User: What is the starting design, and how does it sit on fungal tubulin-specific chaperone A?

Target: MAPPSQLAIATSAVTRLVKEEASYHKELEQQQARLEKLKQVSSDEENAEWNLKQENRALDETKAMFPQLRKRIQESLAKLEQQLAQGEQNSPEEVTKAQDAVASAKNAIKETS

Binder: SPLEEERERLYREYAELDEKLDALIEILRAARAASNPNETFPYTTISQIRKVGFEMGAVVDKLLSL

This is the structural model for those sequences.
């Protein structure tokens, strides 16, 4: 099997990061919802109090990921755009996928500003 | 050629990390769907997701530098 092109690799990297960032946004919403449930549970439940502490820690860690993800998306987008500018040898299908990935990355960066 | 073999090796490593990341995200999603405040929760899965994501980035950097 032939290995994928440099354009295809750069496209996949961007697409993966955008998908990953979207999943962290969903996780943040779930963490906030779970925190509210944990605050309302009786303190007599030892696991619930331990889970409250761990969920707060996990929420802080998730929030810390967004600056790192934005930086990775920006860097990967720049490499992808460079590959697009150089890529006279790539198929129309690969170019279309790359252009779609550029658009999704720019949207993701805009929403996290 | 040795360069093509290195590209194939790195791409396979990337694909394996991608599968691992998807599996970890699914574990976390399933645990969130269960959402029982009195049960243990796989909090270490969150840190594993972070670590795998970092490793994937490093592999991509190597792939694009070849």
């Amino acid at each position: 099997m032939a290995p994928p092109s440099q354009l295809a690799i750069a496209t996949s990297a961007v697409t993966r990061l955008v998908k990953e960032e979207a999943s962290y946004h969903k996780e943040l919403e779930q963490q906030q919802a779970r925190l509210e449930k944990l605050k309302q549970v009786s303190s007599d439940e030892e696991n619930a109090e331990w889970n409250l502490k761990q969920e707060n820690r996990a929420l802080d860690e998730t929030k810390a990921m967004f600056p790192q993800l934005r930086k990775r998306i920006q860097e990967s987008l720049a490499k992808l755009e460079q590959q697009l500018a150089q890529g006279e040898q790539n198929s129309p299908e690969e170019v279309t996928k790359a252009q779609d990935a550029v658009a999704s990355a720019k949207n993701a960066i805009k929403e996290t500003s | 050629s040795p360069l093509e073999e290195e590209r194939e090796r790195l791409y396979r490593e990337y694909a394996e990390l991608d599968e691992k990341l998807d599996a970890l995200i699914e574990i976390l999603r399933a645990a969130r769907a269960a959402s029982n405040p009195n049960e243990t929760f796989p909090y270490t899965t969150i840190s594993q997701i972070r670590k795998v994501g970092f490793e994937m980035g490093a592999v991509v950097d190597k792939l694009l530098s070849l």

Model: All structures and binding effects here are computed predictions, not measurements. The binder is two helices joined by a loop. Its first helix runs from target P4 to E27, its loop backbone hydrogen-bonds to target N47 and N51, and its second helix reaches from target W50 to I9 and K79.

User: Binder D18 grazes target R16, while Y43 packs on target W50, Q54 and E55 and hydrogen-bonds to N51 and E55. Suppose D18R and Y43F are introduced. What happens?

Model: Binding would likely weaken sharply. R18 brushes target S12, F43 moves to target R57, A58 and E61, and the loop's backbone bonds disappear. Losing the tyrosine hydroxyl may contribute.

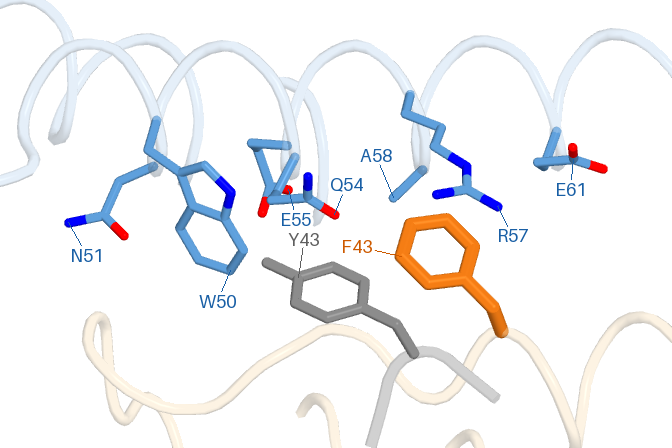
Y43F near target W50, E55 and E61, with the old side chain gray, the new orange and target residues blue. Each close-up shows one of several predicted models, with close polar atoms joined by dashes; the text goes by what most predictions agree on, which may be fewer bonds.

User: Binder R32 forms salt bridges with target E27 and E55, close to positive R34. What happens when the binder carries R32L and Y43R?

Model: Binding probably deteriorates greatly. L32 packs only on target Q30, and R43 hardly reaches target Q54. Leucine cannot bond to the glutamates, and arginine seems a poor substitute for the ring.

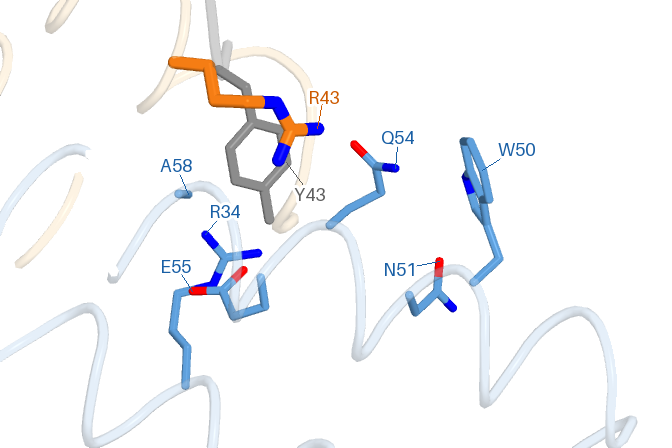
Y43R near target W50, Q54 and E55.

User: Binder L21 skims target R16 and E20; P37 rests on target V41 and bonds to N51 through its backbone. What's the outcome of L21R and P37Y?

Model: A large predicted reduction. The mutant has no reliable placement, so contacts cannot explain why.

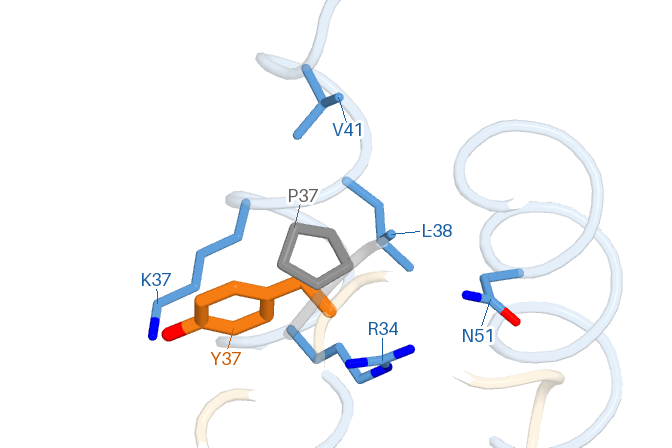
P37Y overlaid on the earlier pose, near target V41 and N51.

User: Suppose those same binder residues D18, R32 and P37 receive D18W, R32H and P37G?

Model: Binding would likely fall steeply. W18 packs on target S12 and R16, and H32 bonds to target Q30, but the salt bridges at 32 go and G37 makes no lasting contact. Glycine may loosen the loop.

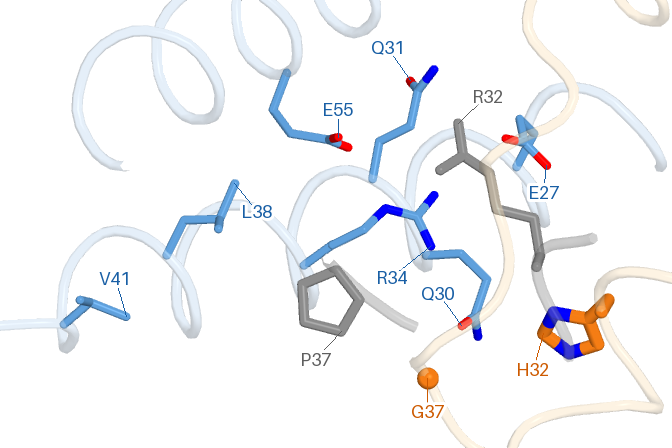
R32H and P37G near target E27, Q30 and V41.

User: Binder L28 packs on target E27, and N38's backbone bonds to target N47. What happens with L28I and N38V?

Model: Binding probably deteriorates badly. I28 only brushes target E27, and V38 sits loosely by target N51. Both side chains branch near the backbone, which may fit poorly here.

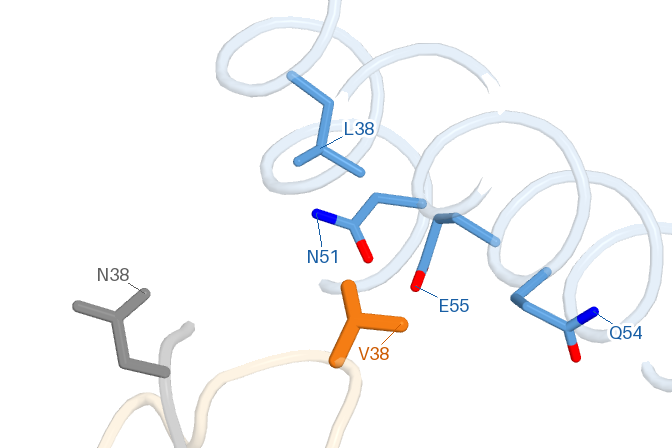
N38V near target L38, N51 and E55, with the old binder overlaid on the new pose.

User: Binder S35 bonds to target K37, and G53 grazes target E20. What's the outcome of S35K, Y43A and G53N?

Model: A predicted reduction. The binder shifts and N53 bonds to target E20, but K35 finds no stable partner and A43 scarcely reaches target E61. The lost ring packing may outweigh the gain.

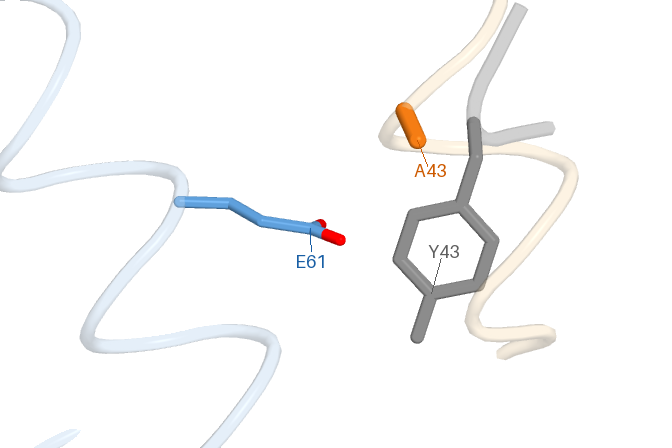
Y43A near target E61, with the old binder overlaid on the new pose.

User: Suppose R32Q and Y43Q replace the residues that share target E55?

Model: Binding would likely weaken. In a shifted pose, Q32 bonds to target S23 and Q30, while Q43 makes only glancing contacts. Glutamine apparently cannot stand in for the ring.

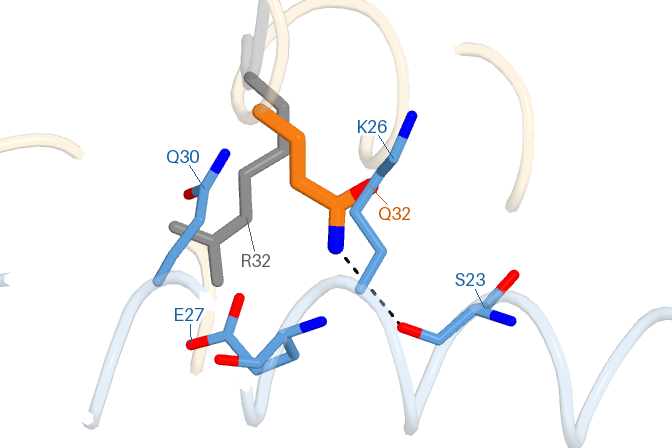
R32Q near target S23, K26 and Q30, with the old binder overlaid on the new pose.

User: Binder R7 bonds to target P4's backbone, and E39's backbone to target N51. What happens with R7H and E39Q?

Model: Binding probably deteriorates. H7 packs on target P3 without the bond, perhaps for lack of reach, and Q39 disengages.

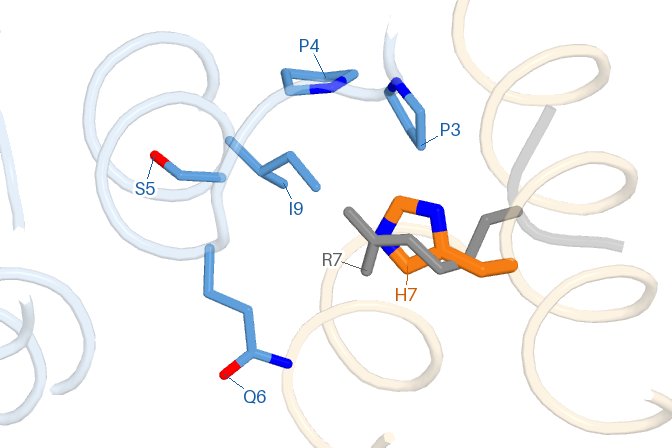
R7H near target P3 and P4.

User: Binder D61 forms a salt bridge with target K79. What's the outcome of D61Y with L21F and R32L?

Model: A large predicted reduction, with no dependable pose. Removing salt bridges at both 32 and 61 is a plausible cause.

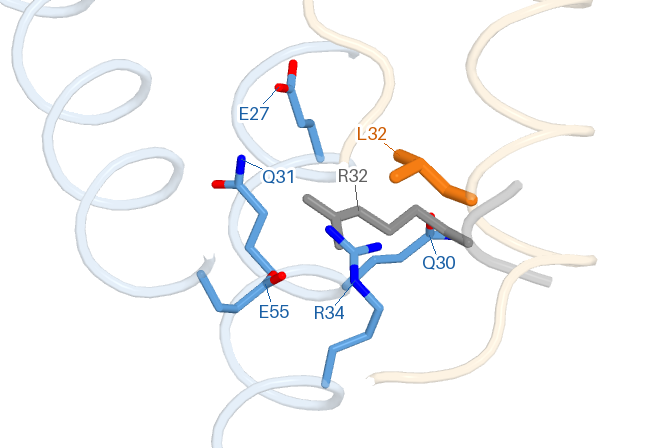
R32L near target E27, R34 and E55.

User: Suppose R32Q, E39P and Y43A change the residues facing target E55 and N51?

Model: Binding would likely weaken. The binder shifts, Q32 bonds to target S23 and Q30, and P39 packs on target R34. A43 loses contact, again suggesting the ring matters.

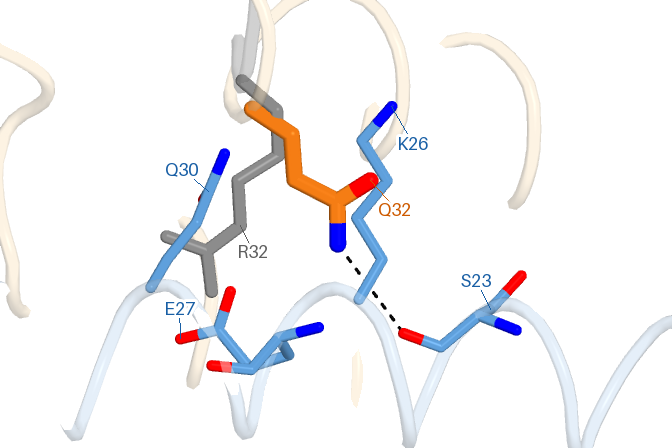
R32Q near target S23 and Q30, with the old binder overlaid on the new pose.

User: What happens when those positions carry R32K, E39K and Y43T?

Model: Binding probably deteriorates severely. No trustworthy pose emerges, leaving the cause unclear. The starting design remains the current lead.

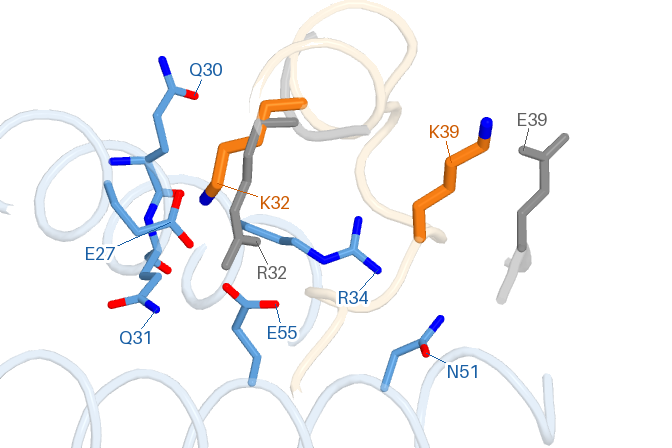
R32K and E39K overlaid on the earlier pose, near target E27, N51 and E55.

User: Binder I46 grazes target E27, Q31 and A58. What's the outcome of I46L together with R32N, at the salt-bridging arginine?

Model: A predicted improvement, making this mutant the current lead. The binder shifts: N32 hydrogen-bonds to target E27 and R34, L46 packs on target E61 and M65, and I25 meets target Y24. Neutral asparagine may suit these mixed charges, though neither replacement is isolated. The loop's bonds to target N47 and N51 vanish here too, so they appear dispensable.

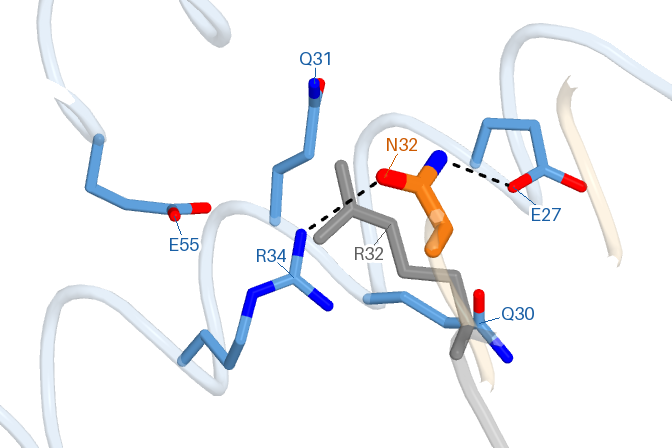
R32N near target E27, Q30 and R34.

User: In that lead, Y11 packs on target P4, G53's backbone bonds to target R72, and F54 brushes R72. Suppose Y11W, G53D and F54L are added?

Model: Binding would likely improve, and all three carry into the current lead. W11 covers target P3, P4 and I9. L54 makes no lasting contact and D53 sits near like-charged target E20, so the broader ring is the likeliest contributor, though unproven.

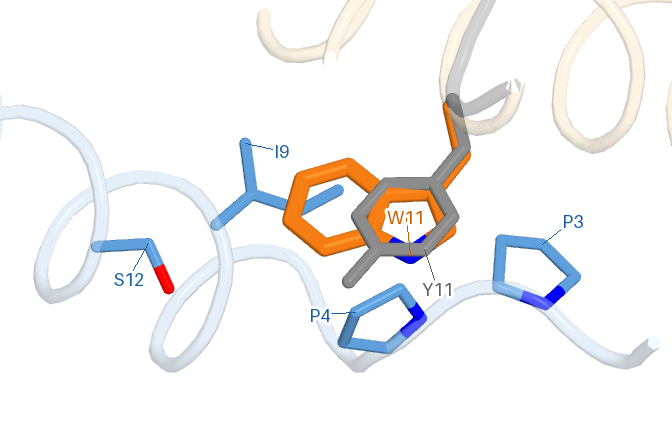
Y11W near target P3, P4 and I9.

User: Binder N32 now bonds to target E27, Q30 and R34, E39 skims target W50, and L54 is free. What happens with N32R, E39P and L54F?

Model: Binding probably deteriorates sharply. R32 regains its salt bridges but lies near positive target R34, P39 touches nothing steadily, and F54 grazes target R72. Losing asparagine's hydrogen bonds may be costly.

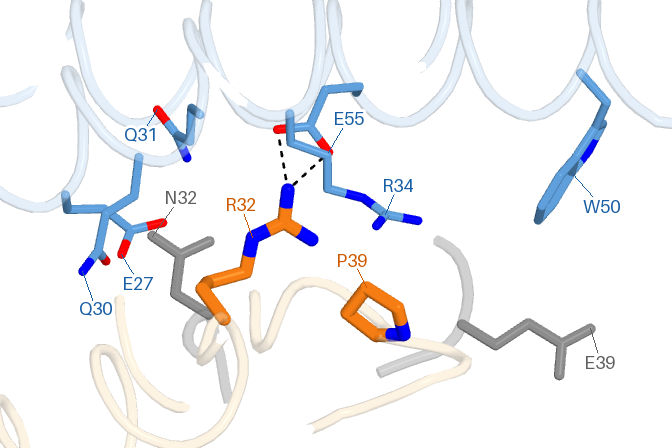
N32R and E39P near target E27, R34 and W50.

User: And the outcome of just N32R and L54F on the current lead?

Model: A predicted reduction. R32 again bridges target E27 and E55 beside R34, while binder L28 leaves target Y24. The drop is milder, suggesting that proline at 39 adds harm in this setting.

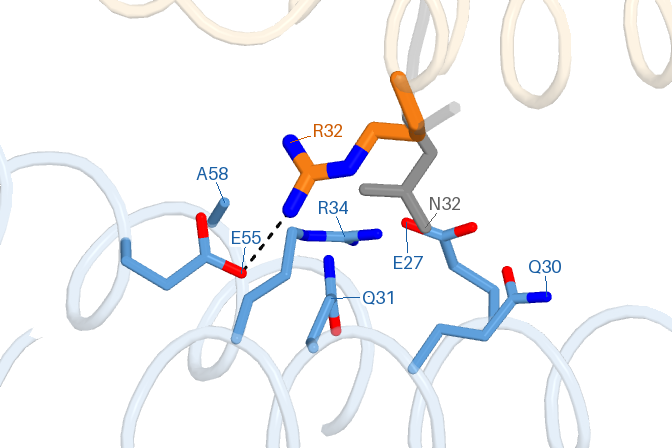
N32R near target E27, R34 and E55.

User: Binder W11 covers target P3, P4 and I9, and I25 packs on target Y24. Suppose W11L and I25Y are introduced?

Model: Binding would likely weaken. The pose shifts, L11 keeps only target P4, and Y25 turns to target K19 and E20. Leucine seems too small to cover the proline patch.

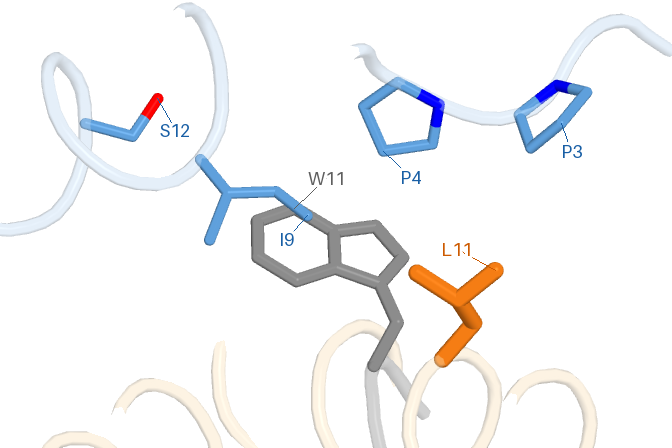
W11L near target P3, P4 and I9.

User: Binder L64 packs on target Q6, I9, A10 and K79. What happens with L64F plus N32S, at the hydrogen-bonding asparagine?

Model: Binding probably deteriorates. F64 packs on the same residues. S32 still bonds to target E27 and R34 but loses Q30, and binder L28 loses its packing. Serine may be too short, although phenylalanine could share responsibility.

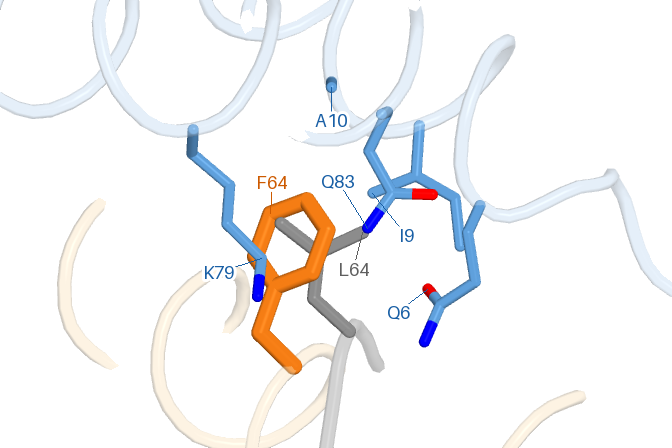
L64F near target Q6, I9, A10 and K79.

User: Which design is best overall?

Model: The current lead, carrying Y11W, R32N, I46L, G53D and F54L. It is predicted to bind far better than the start, with a confidently modelled interface.

Final sequence: SPLEEERERLWREYAELDEKLDALIEILRAANAASNPNETFPYTTLSQIRKVDLEMGAVVDKLLSL

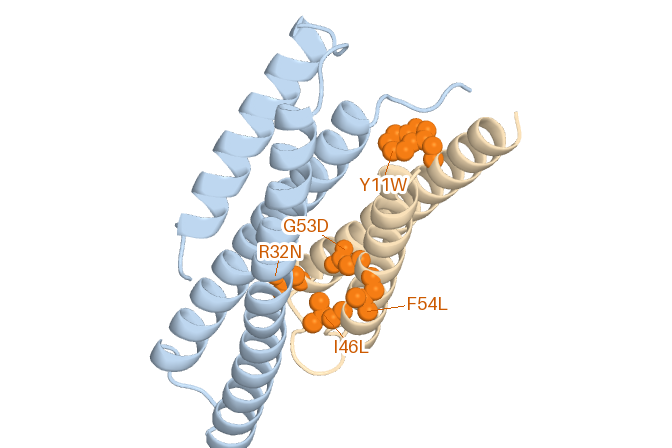
The final complex, with the target pale blue, the binder pale orange and the changed side chains as orange spheres.

User: What does this target want from a binder?

Model: The predictions favor a broad aromatic at binder 11 over target P3, P4 and I9, with R7 bonding nearby, and a neutral amide, asparagine, at 32 among target E27, Q30 and R34. They favor keeping Y43 against target R57, A58 and E61. Aliphatic side chains supply further packing: binder 25 and 28 on target Y24, 46 and 49 on target M65, and 60, 63 and 64 along target I9, A10 and A13. Acids at binder 18, 22 and 61 pair with target R16 and K79.

They disfavor replacing Y43, shrinking W11, putting proline at 39, or restoring arginine beside target R34 despite its salt bridges. Because replacements come in groups, the advice for any single position remains an inference.